# Side-chain swaps in a minibinder against an alpha/beta fold hydrolase

The site on this alpha/beta fold hydrolase from Enterobacterales mixes prolines, tyrosines and sulfur-containing side chains with charged groups. A binder has to cover the nonpolar surface while leaving polar atoms either water or a partner. All structures and outcomes here are computed predictions, and real binding may differ.

Target sequence: MPLTSGIPQLSYVAEGKGPLVIMLHGLLMEGKSWFENGFSSVFSPFSHVVCPDLLGHGESEKSRVEELYTQQNQALSIVKIMDDLGYEKASVIGYSSGAWVGLGLLNHYSERLNSIVLGGWDFMNGLPDTPEGKLSFDMFMSYARCTAPELTSGISMEAQESARCFFNELRKYRRTKESLFPNKTPILIWGGASDPYYASMVETAQQHGLSMITGKGDHLSELSNPNKSSIHEILRFIESHEPSKSPVTFSSKYKSQ

Starting binder, 63 residues: MISRERLRELVERFLERMERALDFLKEEAEETGESAPDVVEEFRDVVAFGLAELGEFIRSAER

Predicted complex (target, then binder):
């Protein structure tokens, strides 16, 4: 599918050579978080690891145009990275809002995927329901300030408004379509046992016959401080679904490694 | 059915998190000059989200 004009080019950090593995961060984080948590270093000896800053985050554009944040448009921005690097297929790891973007890839661009790992997302309900209704951005930010201040300290007004646009599109999520999970693309579910939405992730995996990896963390710590055993299980899953018969011609476009 | 002991454990952890969140907000307000009504409004939002998470933990404990 050709790239649409007007979809921003995302900034990314990259390391390694070989099959493409794209890692998608959660809200208020950035691509380098996958390097800082030790996750990408397990992959980079065997893979071309690419960790974009999703729209509104890190060094990527901080747009207030909410239409750019739709699940489909954000998935297209990932496909643009693949096209720019000269890859027809990639393996994808997405966590929380990154898993939501990954669902966009699965729904609209599954032919571009070797496999996908979807972590830290409630596939039944999306964002949680509170006594006052579906989680709002203001509630999310208040909670994040108290429970994960490292994600919110120093955030500019511009970055807050772009995160709000991103959040508003996340907030539209409704149950994953049943047809999506019977899918030719191999899917692995990933969740921490202490995540309040862990049971929902387990139920989704069971209902759709999907494999699942269970870590020990809560919603944030499973991404920020993952168990090495979980990372290695994810690596095994991804490697088992990579085609090794025909080398892909690689672009030399890299950010500093 | 969730046991009374398990329920108590979950509620106690929730309360500890809410107390820490309130302490954090009060300390930050002293540094920034935020008014007491603004602190209360923000804490209400934290409680609302925390209650959603508590509800999910309780539901999970019944499985």
């Amino acid at each position: 599918m050709p790239l649409t004009s007007g979809i921003p080019q995302l900034s990314y950090v990259a390391e390694g050579k070989g099959p493409l593995v794209i890692m998608l961060h959660g809200l208020l984080m950035e691509g380098k978080s996958w390097f800082e948590n030790g996750f990408s270093s397990v992959f980079s000896p065997f893979s071309h690891v690419v960790c974009p800053d999703l729209l509104g985050h890190g060094e990527s554009e901080k747009s207030r145009v909410e239409e750019l944040y739709t699940q489909q448009n954000q998935a297209l921005s990932i496909v643009k990275i693949m096209d720019d690097l000269g890859y027809e297929k990639a393996s994808v790891i997405g966590y929380s809002s990154g898993a939501w973007v990954g669902l966009g890839l699965l729904n609209h661009y599954s032919e571009r995927l070797n496999s996908i790992v979807l972590g830290g997302w409630d596939f039944m309900n999306g964002l949680p329901d509170t006594p006052e209704g579906k989680l709002s951005f203001d509630m999310f930010m208040s909670y994040a300030r108290c429970t994960a201040p490292e994600l919110t300290s120093g955030i500019s007004m511009e970055a807050q408004e772009s995160a709000r646009c991103f959040f508003n599109e996340l907030r539209k999520y409704r149950r994953t379509k049943e047809s999506l999970f019977p899918n030719k693309t191999p899917i692995l579910i990933w969740g921490g046992a202490s995540d309040p939405y862990y049971a929902s992730m387990v139920e989704t995996a069971q209902q759709h016959g999907l494999s699942m990896i269970t870590g020990k963390g809560d919603h944030l710590s499973e991404l920020s401080n993952p168990n090495k055993s979980s990372i290695h299980e994810i690596l095994r899953f991804i490697e088992s679904h990579e085609p090794s018969k025909s080398p892909v011609t690689f672009s030399s476009k890299y950010k500093s490694q | 059915m969730i046991s009374r002991e398990r329920l108590r454990e979950l509620v106690e952890r929730f309360l500890e998190r809410m107390e820490r969140a309130l302490d954090f907000l009060k300390e930050e307000a002293e540094e920034t000059g935020e008014s007491a009504p603004d602190v209360v409004e923000e804490f209400r939002d934290v409680v609302a989200f925390g209650l959603a998470e508590l509800g999910e933990f309780i539901r999970s404990a019944e499985r």

Each design swaps binder residues in the incumbent, the best design so far.

1. Versus the starting binder, the design with E to M at position 56 and S to T at position 60 is predicted to bind more strongly. M56 keeps target P196 and Y197 and adds P128, rings that plausibly suit a flexible, nonpolar chain. T60, like serine, only grazes target P196 and A199. Neither swap is tested alone, and both carry forward.

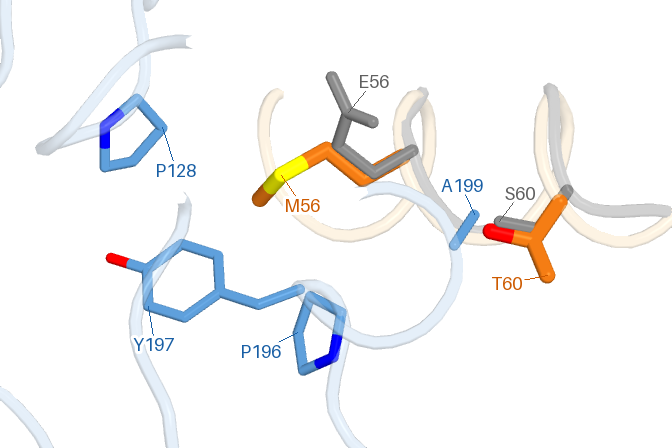
E to M at position 56 and S to T at position 60, old side chains gray and new orange, with target P128, P196, Y197 and A199 in blue. Dashes in these pictures mark polar contacts in a single prediction; the discussion ignores those that don't recur across predictions.

2. The design with G to V at position 50 and F to K at position 57 is dropped, with much weaker predicted binding. Valine presses against target Y143, which glycine hardly reaches, and lysine replaces phenylalanine against target P196. Binder E42 loses target S142, so crowding at position 50 may shift the second helix.

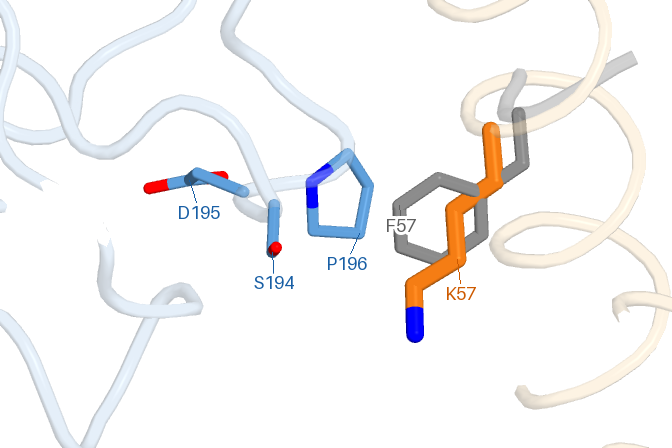
F to K at position 57, with target S194, D195 and P196.

3. Should the binder carry E to Q at position 42, A to L at position 52 and T to W at position 60, its affinity is expected to fall. Neutral Q42 loses the salt bridge to target R145 and the hydrogen bond to S142, while L52 only skims target T130. W60 gains contact with target A199 and S200, apparently without compensating. The incumbent stays.

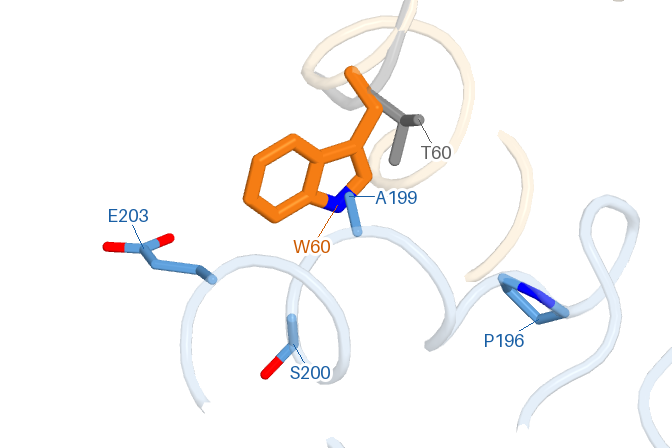
T to W at position 60, with target P196, A199, S200 and E203.

4. The swap F to V at position 49 is classed as affinity-enhancing in the prediction and carries forward. Valine keeps target L135 and Y143, gives up P128 and F140, and gains M139. A compact hydrophobic group may let the helix settle better than the ring does.

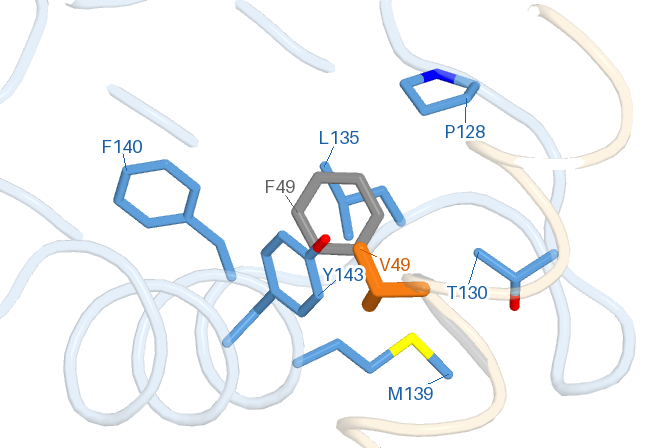
F to V at position 49, with target P128, L135, M139, F140 and Y143.

5. Versus the incumbent, the design with A to N at position 52 is predicted to be a far weaker binder and is discarded. Alanine rests against target T130. The variant cannot be placed reliably on the target, so a poor fit for the larger, polar amide is only an inference.

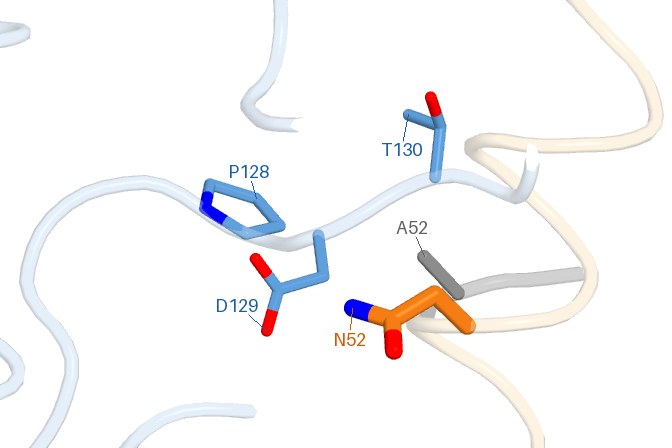
A to N at position 52, with target P128, D129 and T130.

6. The design with R to Y at position 17 is dropped, as modelled binding is worse. Arginine, on the first helix, hydrogen-bonds to target Y143, whereas tyrosine finds no lasting partner, perhaps lacking arginine's flexible reach. Binder E42 also loses its hydrogen bond to target S142.

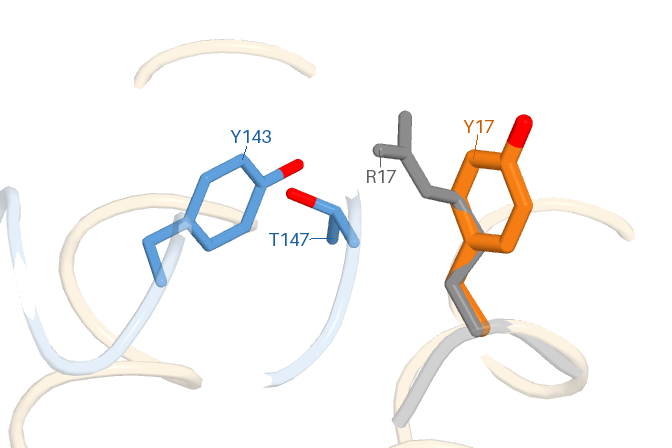
R to Y at position 17, with target Y143 and T147.

7. Should the binder carry A to Q at position 48 and R to I at position 63, its predicted affinity holds about steady. Q48 adds target T130, P131 and M139 and hydrogen-bonds to the E132 backbone. I63 trades a salt bridge with target E203 for contact with A199. Gains and losses may cancel, and the incumbent stays.

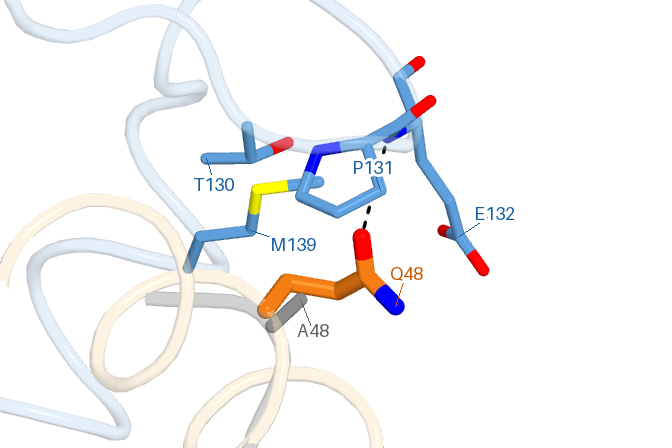
A to Q at position 48, with target T130, P131, E132 and M139.

8. The pair T to Q at position 60 and R to K at position 63 is predicted to be affinity-neutral and is not kept. Q60 adds target Y198 and a hydrogen bond to the A199 backbone, while lysine preserves the salt bridge to target E203. Binder E42 loses its hydrogen bond to target S142, possibly offsetting the gain.

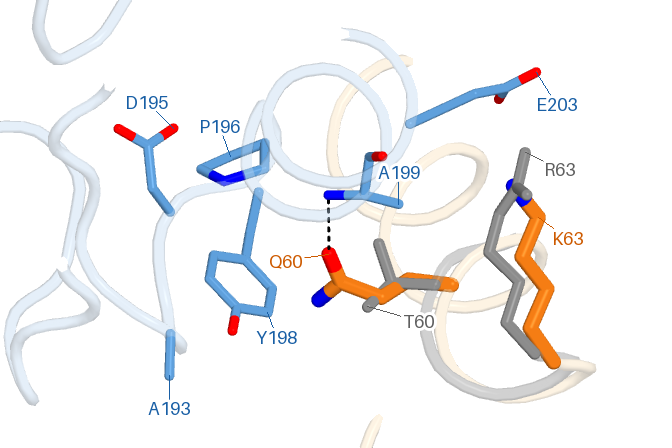
T to Q at position 60 and R to K at position 63, with target Y198, A199 and E203.

9. Versus the incumbent, the design with E to V at position 53 and F to N at position 57 is predicted to bind more strongly. Position 53 loses its hydrogen bond to target Y143, and both side chains draw back from target P196. Binder R63 gains a hydrogen bond to target Q206, but the contacts hardly explain the result. Avoiding a partly buried charge may help. Both swaps carry forward.

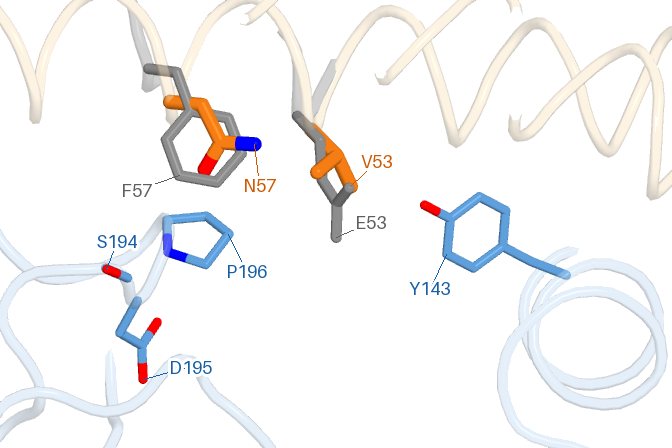
E to V at position 53 and F to N at position 57, with target Y143, S194 and P196.

10. The design with A to V at position 52 and V to E at position 53 is dropped for weaker predicted binding. V52 adds target P128, and E53 restores the hydrogen bond to target Y143. However, binder A48 and L51 lose target E132 and P131, suggesting that the helix is displaced from that loop.

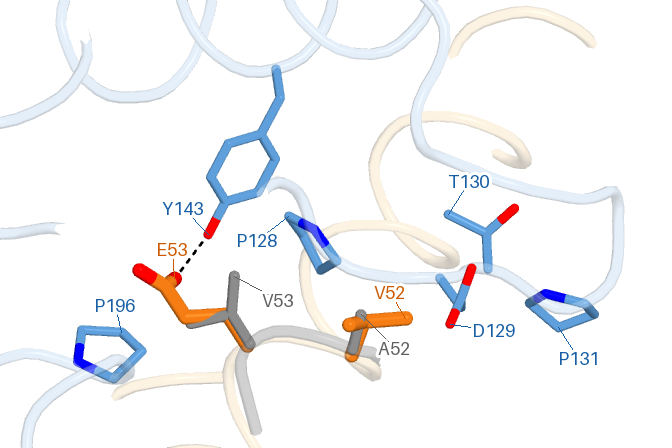
A to V at position 52 and V to E at position 53, with target P128, T130, Y143 and P196.

11. Should the binder carry E to A at position 34, L to R at position 51 and A to V at position 52, its affinity is expected to fall sharply. Loop position 34 stays off the interface. V52 still meets target T130, but arginine gives up leucine's nonpolar contact with target P131. Binder E28 also loses its salt bridge to target R145. The incumbent stays.

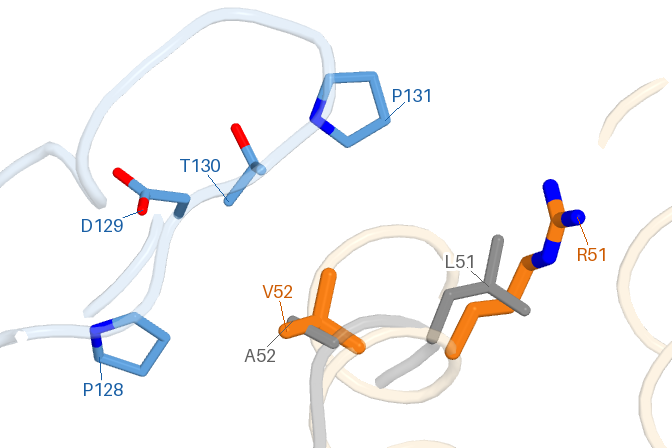
A to V at position 52 and L to R at position 51, with target T130 and P131.

12. The pair V to I at position 46 and A to P at position 52 is computed to be strongly affinity-reducing and is discarded. I46 keeps target S142 and Y143 and adds C146. Proline still touches target T130 but, lacking a backbone NH, may distort the helix: binder D45, A48 and L51 all lose contacts.

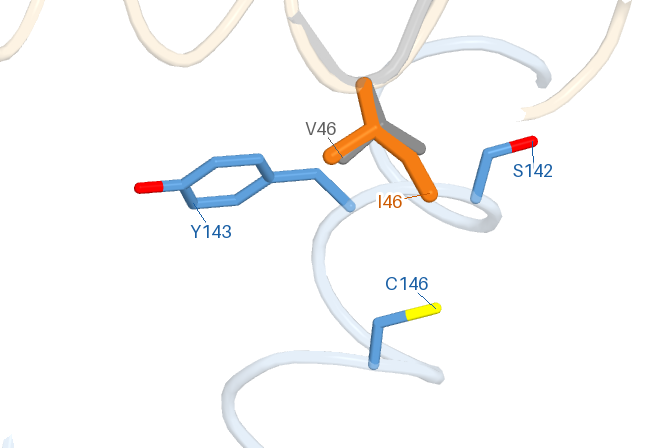
V to I at position 46, with target S142, Y143 and C146.

13. Versus the incumbent, the design with G to E at position 50 and A to V at position 52 is predicted to bind far more weakly. E50 lies against target Y143 while binder V46 loses that ring, and V52 adds target P128. As with valine in design 2, position 50 may lack room. Neither swap is kept.

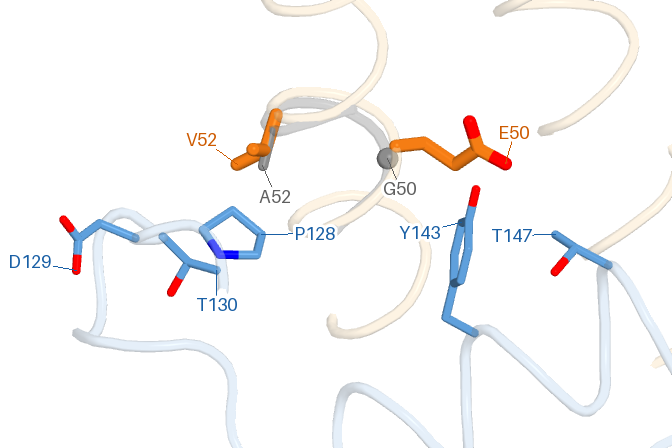
A to V at position 52 and G to E at position 50, with target P128, T130 and Y143.

14. The design with E to D at position 42 and V to A at position 53 is dropped, with worse modelled binding. Aspartate keeps the salt bridge to target R145 but loses S142, probably because it is shorter. A53 sits against target P196 and no longer brushes Y143. Either swap could be responsible.

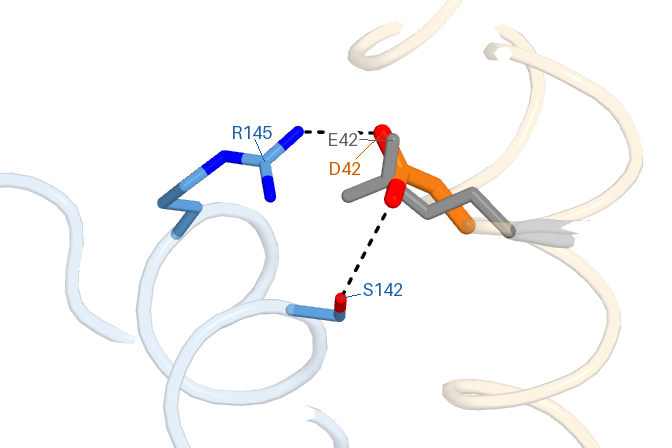
E to D at position 42, with target S142 and R145.

15. Should the binder carry R to Q at position 63, its affinity is expected to stay about level. Glutamine loses arginine's contacts with target A199 and V202 and its hydrogen bond to Q206, so these interactions at the chain's end appear to matter little. The incumbent stays.

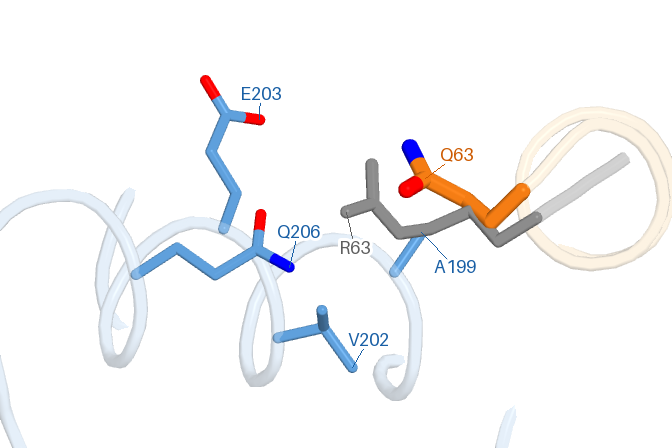
R to Q at position 63, with target A199, V202, E203 and Q206.

16. The combination of E to R at position 19, D to M at position 45 and T to N at position 60 is predicted to be affinity-enhancing. Position 19 stays off the interface. M45 extends from target M139 to D138 and S142, removing a negative charge near an acidic residue. N60 keeps threonine's hydrogen bond to the target backbone at A199 and adds one at D195. The credit cannot be divided, and all three carry forward.

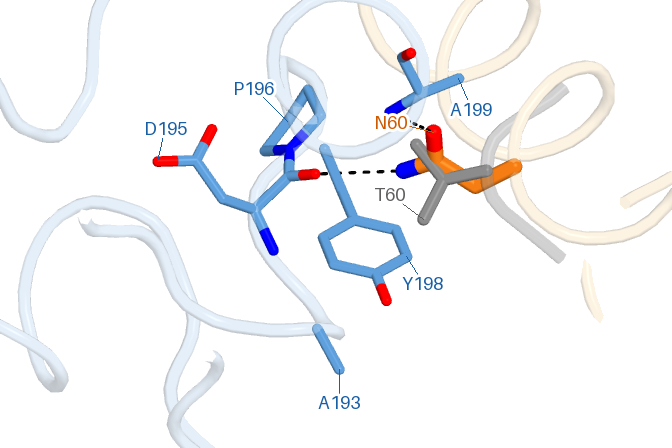
T to N at position 60, with target D195, Y198 and A199.

17. Versus the incumbent, the design with E to D at position 12 and E to R at position 30 is predicted to bind about equally well. Neither of these first-helix positions engages the target before or after, which probably explains why even a charge reversal is tolerated. The incumbent stays.

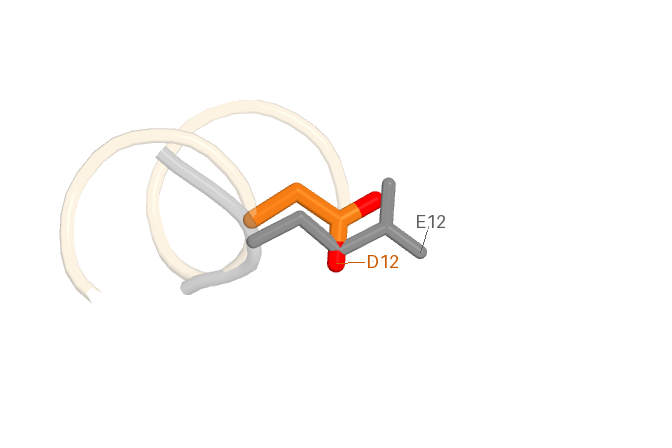
E to D at position 12, with no target residue near enough to draw.

18. The design with A to V at position 52, N to T at position 60 and R to Q at position 63 is dropped for weaker predicted binding. T60 hydrogen-bonds to the target backbone at P196 instead of D195 and A199, and Q63 loses target V202. V52 keeps target T130, but binder A48 and L51 leave that loop, as in design 10.

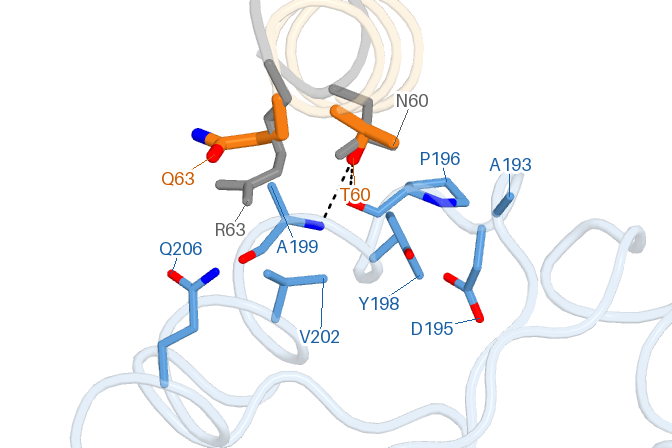
N to T at position 60 and R to Q at position 63, with target D195, P196, A199 and V202.

Design 16 is the best overall, with a confidently modelled interface and far better predicted binding than the start: MISRERLRELVERFLERMRRALDFLKEEAEETGESAPDVVEEFRMVVAVGLAVLGMNIRNAER

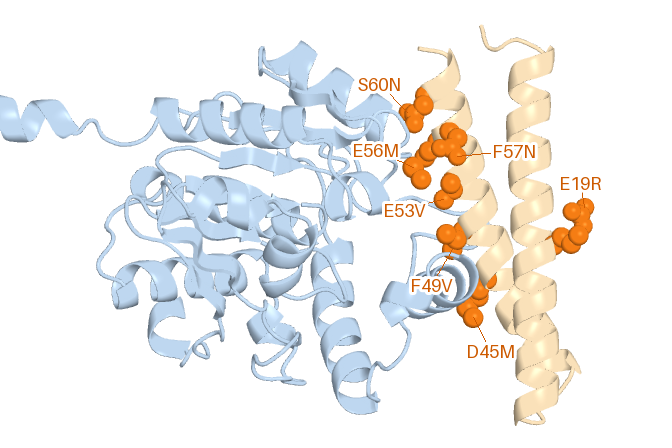
The final complex, with the target pale blue, the binder pale orange and side chains that differ from the start as orange spheres.

The predictions favor a second helix with a largely nonpolar face: V46 and V49 around target Y143, L51 on target P131, and M56 among target P128, P196 and Y197. Valine in place of phenylalanine at position 49 is the only gain shown in isolation. Binder M45, V53, M56, N57 and the backbone-bonding N60 are supported only alongside other swaps. The preferred polar anchors are R17 at target Y143 and a full-length E42 spanning target S142 and R145, while position 63 is tolerant.

The predictions disfavor anything larger than alanine at position 52: every such design does worse, though only asparagine is tested alone. On the evidence of combined swaps, they also disfavor replacing glycine at position 50 or putting arginine at position 51.